The binder covered a largely nonpolar surface on a metallopeptidase family protein from Planctomycetota. Helices and their adjoining loops presented prolines, tryptophans, leucines and alanines there, with a few charged side chains among them. The binder was a nanobody (VHH), and residues are numbered sequentially along each chain, not by an antibody scheme. All structures and binding outcomes here came from a predictive model and were not measured.

Target sequence: MPATVHPRERDVFDGLLEEEIEALPAPWTAWLEEVAVIVEDRVPPAIAEDMGLTADEAEGLLGLHTGVPLTERSVEDPASLPPEVRLFRAGLLAHAGWSRRRDSPATRARLAEQIRVTLLHELGHHAGLDEDDLDEAGYG

Starting design: EVQLVESGGGLVQPGRSLTLSCAASGFTVSSYVFGWYRQAPGKQRELVAAIIGGSTKYADSVKGRFTISRDNAKNSIYLQMNSLRPEDTALYYCAATKILTVEEYWGQGTQVTVSS

Computed backbone of the complex, before any changes:
């Protein structure tokens, strides 16, 4: 059963996210200004259903870009929602191995790194990169 | 080793054009965000233009006058600067940022001076 994200865990997560955003090199902030960064505890069930995710896939999702990338903008729906980058606290906390019971400089560093990698991954999608481009960046 | 070498700076009159070049070596360019930065005397370094994949961004002060481009075959990044103004005078740097990290690599800079 998925654990409820505790308010203190949200505070730690959100503080690290703010630090990572402040530390981003200037090129990334230009693309960041075009998206809404939304933090949620878990993937909403409606989103998971729309994406065809299994329960396990939804539980493990770290981030999500929604909306039309700049290179694919369409005039078919000019009132469409603005581009969004979502980060999911529960997935990222579990992936990094951080919890109130596993709180150390090392686990905080892993959480901060996973937050940064996930944020930049989704910003890469907004800039029009595909998964092959992003996989190469992760290995390089 | 990632290395970036800028060229193309010089002294020009207002209204003229210059093309800056940045030759990159030691990496695959598709894995990096590239940017041109400038630093005028007494001012902070600022982003002028950036490119990732096919997406580009420009500072408001240069939009419509400057164009960043990438030539993957030559492993090079360019900044075409048109309609130059005295306030464009600065030391211009090419920088590369690895897409999924905050690692930055910088060139030595090339001076652009716009003066009557």
């Amino acid at each position: 059963m998925p654990a409820t994200v505790h308010p203190r865990e949200r505070d730690v997560f959100d503080g690290l996210l703010e630090e990572e955003i402040e530390a981003l090199p200037a090129p990334w902030t230009a693309w960041l200004e075009e998206v809404a960064v939304i933090v949620e505890d878990r993937v909403p069930p409606a989103i998971a259903e729309d994406m065809g995710l299994t329960a396990d896939e939804a539980e493990g999702l770290l981030g999500l870009h929604t909306g039309v990338p700049l290179t694919e903008r369409s005039v078919e729906d000019p009132a469409s929602l603005p581009p969004e980058v979502r980060l999911f606290r529960a997935g990222l906390l579990a992936h990094a191995g951080w919890s109130r019971r596993r709180d150390s400089p090392a686990t905080r560093a892993r959480l901060a790194e996973q937050i940064r990698v996930t944020l930049l991954h989704e910003l890469g999608h907004h800039a029009g990169l595909d998964e092959d481009d992003l996989d190469e960046a992760g290995y390089g | 080793e990632v290395q970036l070498v800028e060229s193309g700076g010089g002294l020009v009159q207002p209204g003229r054009s210059l093309t800056l070049s940045c030759a990159a070596s030691g990496f695959t360019v598709s894995s990096y965000v590239f940017g041109w930065y400038r630093q005028a005397p007494g001012k902070q370094r600022e982003l002028v233009a950036a490119i990732i994949g096919g997406s580009t961004k420009y500072a408001d002060s240069v939009k419509g006058r400057f164009t960043i481009s990438r030539d993957n075959a030559k492993n090079s990044i360019y900044l075409q600067m048109n309609s130059l103004r005295p306030e464009d005078t600065a030391l211009y740097y090419c920088a590369a940022t690895k897409i999924l990290t905050v690692e930055e690599y910088w060139g030595q800079g090339t001076q652009v001076t716009v003066s009557s």

At the start, the target's Pro27 and its neighbours were covered by the binder's Val33 in CDR1, Ala50 in CDR2, and framework residues Tyr37 and Leu47. Binder Ile52 lay against target Trp28, Trp31, Ala127 and Leu129, while CDR3 reached from target Pro25 to Leu120 and Ala137. Every mutation was made in the binder, on the best design so far.

Candidate 1, with Val33Gly, Gly53Lys and Glu104Asp, appeared detrimental to predicted binding. Val33 had rested on target Pro27 and Trp28, Gly53 in CDR2 had grazed target Leu129, and Glu104 in CDR3 had met target Pro25. The mutant could not be placed reliably, so its contacts were unknown. Glycine would strip nonpolar cover from the proline and tryptophan rings, a plausible cost, though the three mutations could not be told apart.

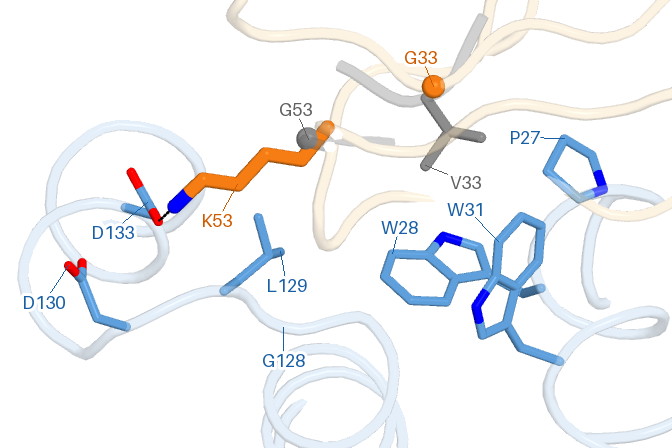
Gly53Lys and Val33Gly near target Pro27, Trp28 and Leu129, with old side chains in gray, new ones in orange and target residues in blue. Throughout, dashed lines are the polar contacts of just the one model drawn; the text goes by what most predictions agree on, which may be fewer bonds.

As a result of Ser30Lys and Gly53Ile in candidate 2, computed affinity decreased. Ser30 in CDR1 had only brushed target Glu136, as Gly53 had target Leu129. A lysine might in principle pair with that glutamate, but no dependable pose emerged to show it, and such light starting contacts did not explain the loss.

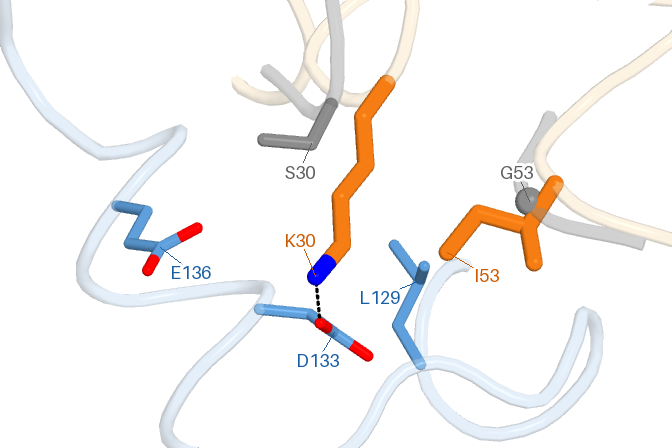
Ser30Lys and Gly53Ile beside target Leu129, Asp133 and Glu136.

Once Lys57Phe and Leu100Asn were in the sequence, in candidate 3, expected affinity was lower. Lys57 in CDR2 had lain along target Ala30 and Trp31 and formed a salt bridge with Glu34. Leu100 in CDR3 had nestled against target Leu120, His121 and Ala137. The new arrangement was uncertain, but either mutation could have hurt: phenylalanine cannot form a salt bridge, and asparagine brings a polar amide to a mostly nonpolar patch.

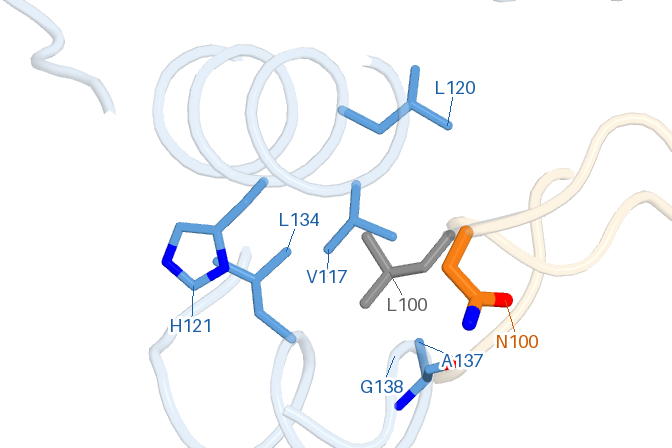
Leu100Asn among target Leu120, His121 and Ala137.

Following Ser31Val, Val33Phe and Gly53Leu in candidate 4, the target was predicted to be bound far worse than by the starting design. Ser31 in CDR1 had touched target Ala137, and Val33 had already been in contact with target Pro27 and Trp28. All three replacements added bulk, including the one beside target Leu129. Crowding was a reasonable inference, although there was no trustworthy structure to confirm it.

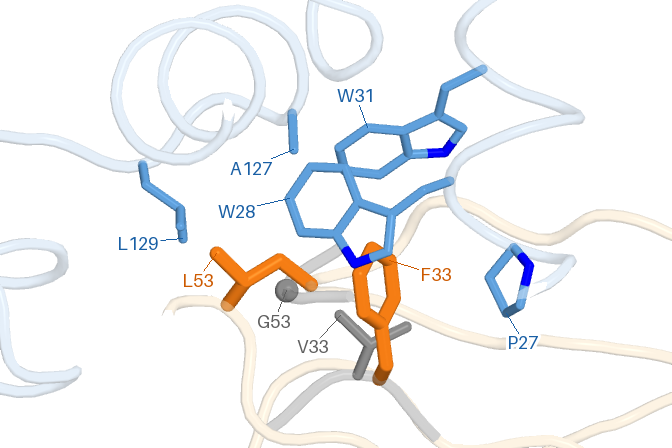
Val33Phe and Gly53Leu with target Pro27, Trp28, Trp31 and Leu129.

Modelled binding under Gly53Phe and Lys57Met, candidate 5, was impaired. Methionine could imitate the hydrocarbon stem that Lys57 had laid on target Ala30 and Trp31, but not the charge it had offered to Glu34. Phenylalanine meanwhile added a ring near target Leu129, where the binder had had no side chain. The pose was unresolved, and both remained suspects.

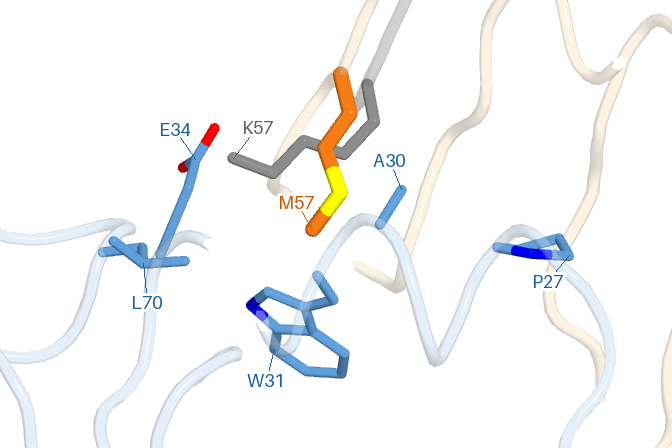
Lys57Met next to target Ala30, Trp31 and Glu34.

Candidate 6, Gly53Ala with Leu100Gln, was assessed against the target and gave a predicted loss in affinity. No clear binding geometry was found. Glutamine probably suited target Leu120 and Ala137 less well than leucine had. Alanine added only a methyl group near target Leu129, but even that restricts a loop's backbone, so it could not be cleared.

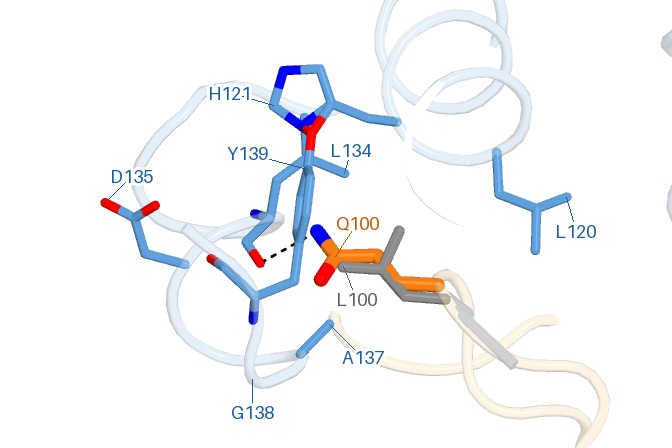
Leu100Gln with target Leu120, His121, Leu134 and Ala137.

Gly53Leu and Leu100Ser, in candidate 7, appeared strongly detrimental to computed binding. Serine is small and polar, and seemed unlikely to span target Leu120, His121 and Ala137 as Leu100 had, though the new contacts could not be established. Gly53Leu had also been part of the large loss in candidate 4, so the serine was not necessarily the main cause.

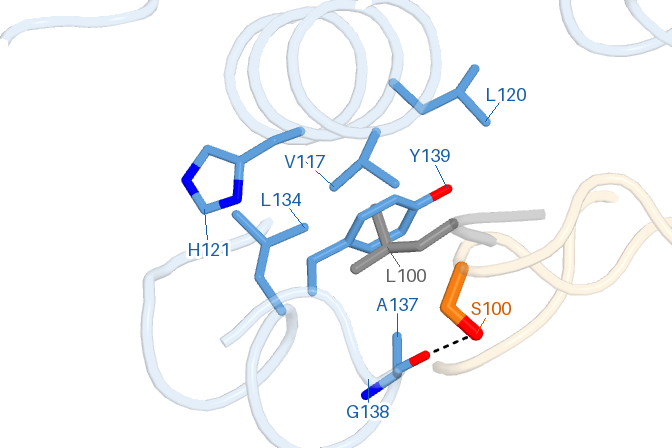
Leu100Ser near target Val117, Leu120, His121 and Ala137.

As a result of Ser31Phe, Ala50Tyr and Lys98Ser in candidate 8, predicted affinity fell. Ser31 had contacted target Ala137, which Lys98 in CDR3 had only skimmed, and the small Ala50 had sat against target Pro27 and Trp31. Aromatic rings may not have fitted where such short side chains had sufficed, but the model offered no firm placement to check this against.

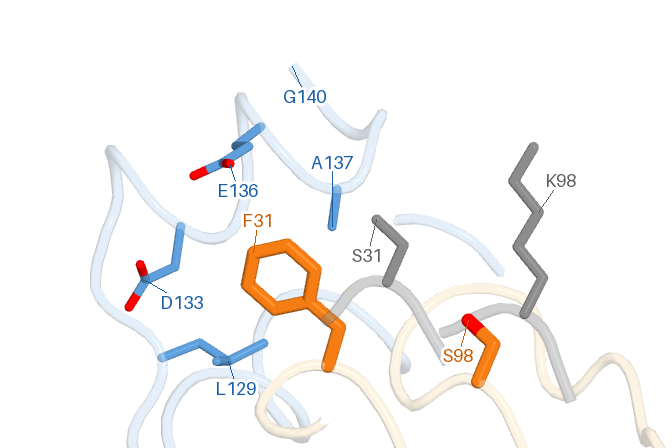
Ser31Phe and Lys98Ser beside target Asp133, Glu136 and Ala137.

Once candidate 9 had Gly53Ile, Thr56Gln and Leu100Lys in its sequence, modelled affinity was far lower. Gly53 and Thr56 had made only glancing contact, with target Leu129 and Trp31 respectively. Leu100 had been more engaged, and burying a charge in its place by target Leu120 would probably be costly. This pose was also unreliable, and the starting design remained the best design so far.

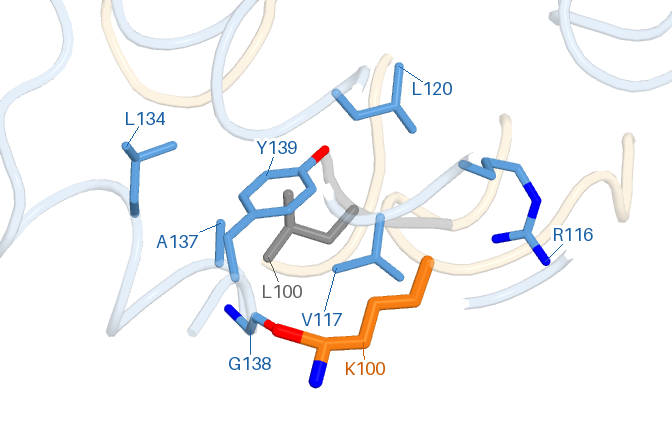
Leu100Lys among target Arg116, Leu120 and Ala137.

Following Thr97Ile, Thr101Ser and Glu104Gln, all in CDR3, candidate 10 was predicted to bind the target better than the starting design did. Thr97 had touched target Pro25 alone, whereas Ile97 reached both Pro25 and Pro27, matching hydrocarbon to proline rings. Thr101 had hovered at the edge of target Arg116 and Leu120, and Ser101 instead made a backbone hydrogen bond to target Trp28. Gln104 kept only a trace of the old contact with target Pro25.

Elsewhere, binder Lys98 settled onto target Ala137 and binder Tyr37 left target Pro27. The wider nonpolar contact and the hydrogen bond were both plausible sources of the gain, but no mutation was isolated. All three were carried forward.

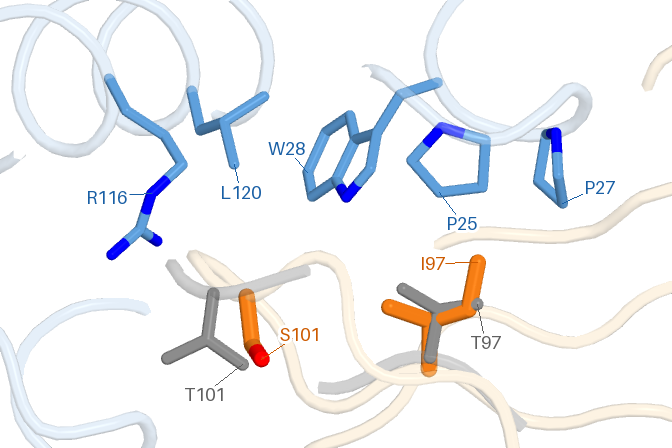
Thr97Ile and Thr101Ser with target Pro25, Pro27, Trp28 and Arg116.

Predicted binding under Ser31Asn and Ile97Val, candidate 11, was impaired relative to candidate 10. Ser31 by then only grazed target Glu136, and Asn31 made contact with target Ala137. Valine, one carbon smaller than isoleucine, kept target Pro25 but no longer reached Pro27. Binder Tyr37 gained contact with target Ala26 and Pro27, but binder Leu47 lost target Ala26, Lys98 lost target Ala137, and the Ser101 hydrogen bond disappeared. This suggested that isoleucine's reach mattered, although Asn31 may have shared the blame.

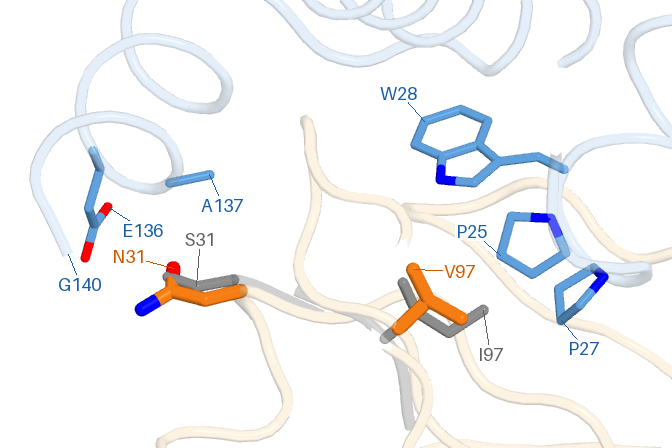
Ile97Val and Ser31Asn near target Pro25, Pro27, Glu136 and Ala137.

Candidate 12, Lys98Glu with Ile99Tyr, was assessed against the target and showed a computed gain in affinity over candidate 10. Ile99 had been lying on target Leu129 and Ala137. Tyr99 fitted among target Trp28, Leu120, Gly124, Leu129 and Leu134, hydrogen bonded to the backbone of Leu120 and Gly124, and used its own backbone to bond to Trp28. Tyrosine suits such a site because its ring covers nonpolar side chains while its hydroxyl satisfies polar main-chain groups.

Glu98 gave up the lysine's contact with target Ala137 and scarcely met Trp28, making the tyrosine the likelier contributor, though it was not tested alone. Binder Val33 gained target Trp31, Leu47 gained target Pro27, and Tyr37 bonded to the backbone of target Ala26, while binder Ala50 and Ile52 lost some packing. Both mutations were kept.

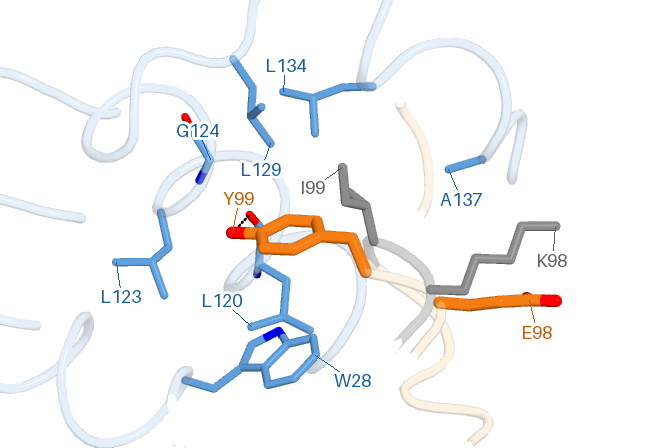
Ile99Tyr and Lys98Glu among target Trp28, Leu120, Gly124, Leu129 and Leu134.

Phe34Asn and Gly53Ser, in candidate 13, appeared highly detrimental to predicted binding compared with candidate 12. Ser53 lay more fully against target Leu129 than glycine had, and binder position 34 had no lasting target contact before or after. Binder Val33 lost target Trp31, Ile97 lost the contact it had by then made with target Trp28, and Tyr37 lost its hydrogen bond, although Tyr37, Ala50 and Ile52 regained some earlier packing. The residue at position 34 usually points into a nanobody's core, so asparagine there may have unsettled the support for the loops.

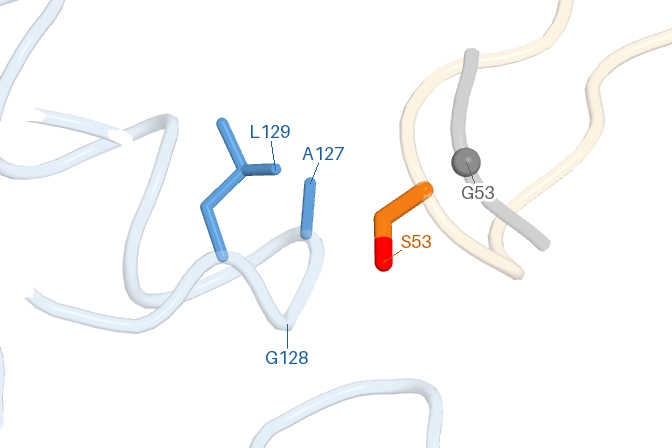
Gly53Ser beside target Ala127, Gly128 and Leu129.

As a result of Ser30Arg and Gly53Ser in candidate 14, expected affinity increased over candidate 12. Ser30 had lightly touched target Asp133, and Arg30 instead brushed target Glu136, Ala137 and Tyr139. Ser53 kept a faint contact with target Leu129 and added another with Asp133. These marginal contacts did not explain the gain, though a positive charge near this acidic loop may have helped. Both mutations were carried forward. Since serine was tolerated here, Phe34Asn became the likelier cause of the preceding loss.

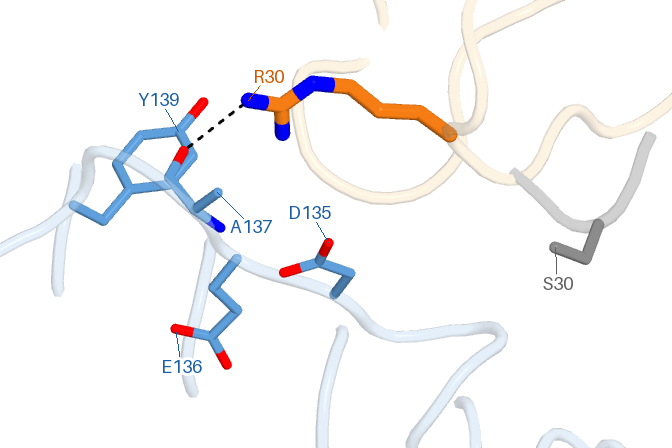
Ser30Arg near target Glu136, Ala137 and Tyr139, with the old binder laid onto the new pose.

Once Ile97Trp, Leu100Ile and Val102Asn were in the sequence, in candidate 15, predicted affinity was far below that of candidate 14. Ile97 had rested on target Trp28 and Val102 on target Pro25, while Leu100 had covered target Leu120 and made a backbone hydrogen bond to Arg116. The mutant had no credible pose. Tryptophan may have been too large, isoleucine branched too near the backbone, or asparagine too polar for a proline ring.

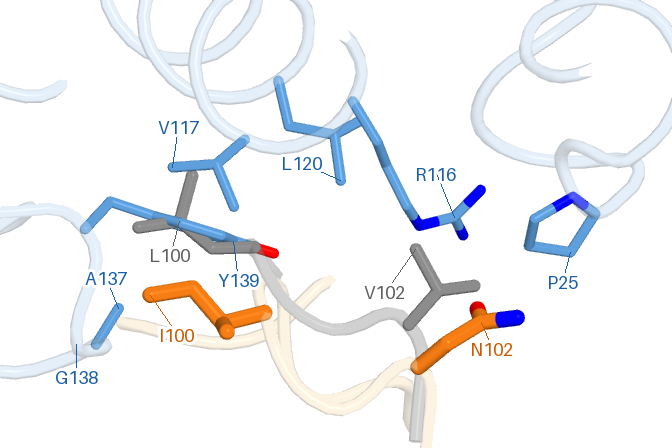
Leu100Ile and Val102Asn with target Pro25, Arg116 and Leu120.

Following Ser31Asn, Ser53Gly and Tyr99Ile in candidate 16, the target was expected to be bound far worse than by the best design so far. Ile99 retained only target Leu129 from the tyrosine's network and made none of its hydrogen bonds. Ser31 had been touching target Asp133 and bonding to its backbone, whereas Asn31 merely skimmed Glu136. Gly53 still grazed target Leu129.

The binder shifted, so that Arg30 formed a salt bridge with target Asp133 and Ala50 and Ile52 regained the target's tryptophans, but Val33 lost target Trp31, Lys57 lost target Pro27, and Tyr37 lost its hydrogen bond. Together with candidate 12, this pointed to Tyr99 as an anchor, without isolating its effect.

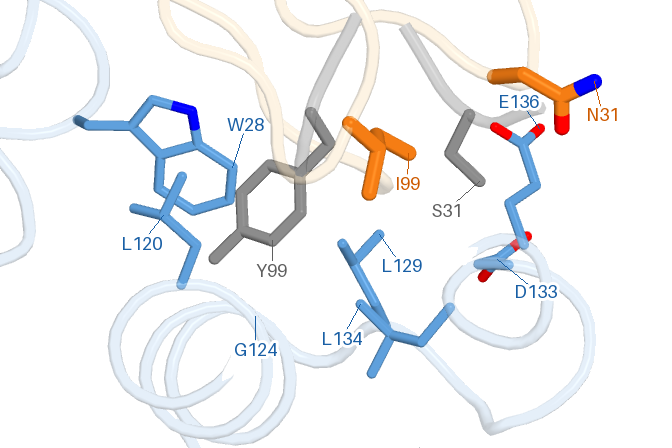
Tyr99Ile and Ser31Asn among target Trp28, Leu120, Gly124, Leu129 and Asp133.

The best design overall was candidate 14, which carried Ser30Arg, Gly53Ser, Thr97Ile, Lys98Glu, Ile99Tyr, Thr101Ser and Glu104Gln. It was predicted to bind far better than the starting design, and its interface was modelled with confidence.

Final design: EVQLVESGGGLVQPGRSLTLSCAASGFTVRSYVFGWYRQAPGKQRELVAAIISGSTKYADSVKGRFTISRDNAKNSIYLQMNSLRPEDTALYYCAAIEYLSVEQYWGQGTQVTVSS

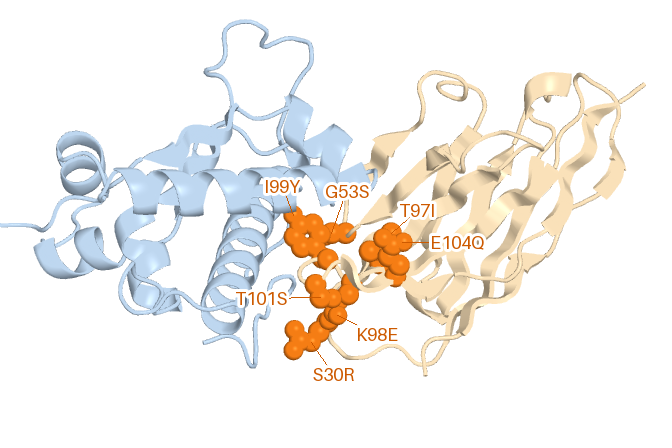
The whole final complex, with the target in pale blue, the binder in pale orange and side chains that differ from the start as orange spheres.

The predictions favored a binder with tyrosine at position 99, its ring among the target's Trp28 and leucines and its hydroxyl at the backbone of Leu120 and Gly124. Around it they favored small to medium nonpolar side chains: Val33, Leu47, Ala50, Ile52, Ile97 and Val102 over the target's stretch from Pro25 to Trp31, and Leu100 on target Leu120. Polar contacts completed the interface, with Lys57 paired to target Glu34, Ser31 bonded to the backbone of target Asp133, and Tyr37 to that of target Ala26.

Because mutations always came in groups, the cautions were inferences. The predictions disfavored designs with polar or charged residues at binder position 100, an uncharged residue at 57, larger side chains at 31 or 50, a size departing from valine at 33 or isoleucine at 97, or a polar replacement for Phe34. At position 53, only glycine and serine appeared in favored designs.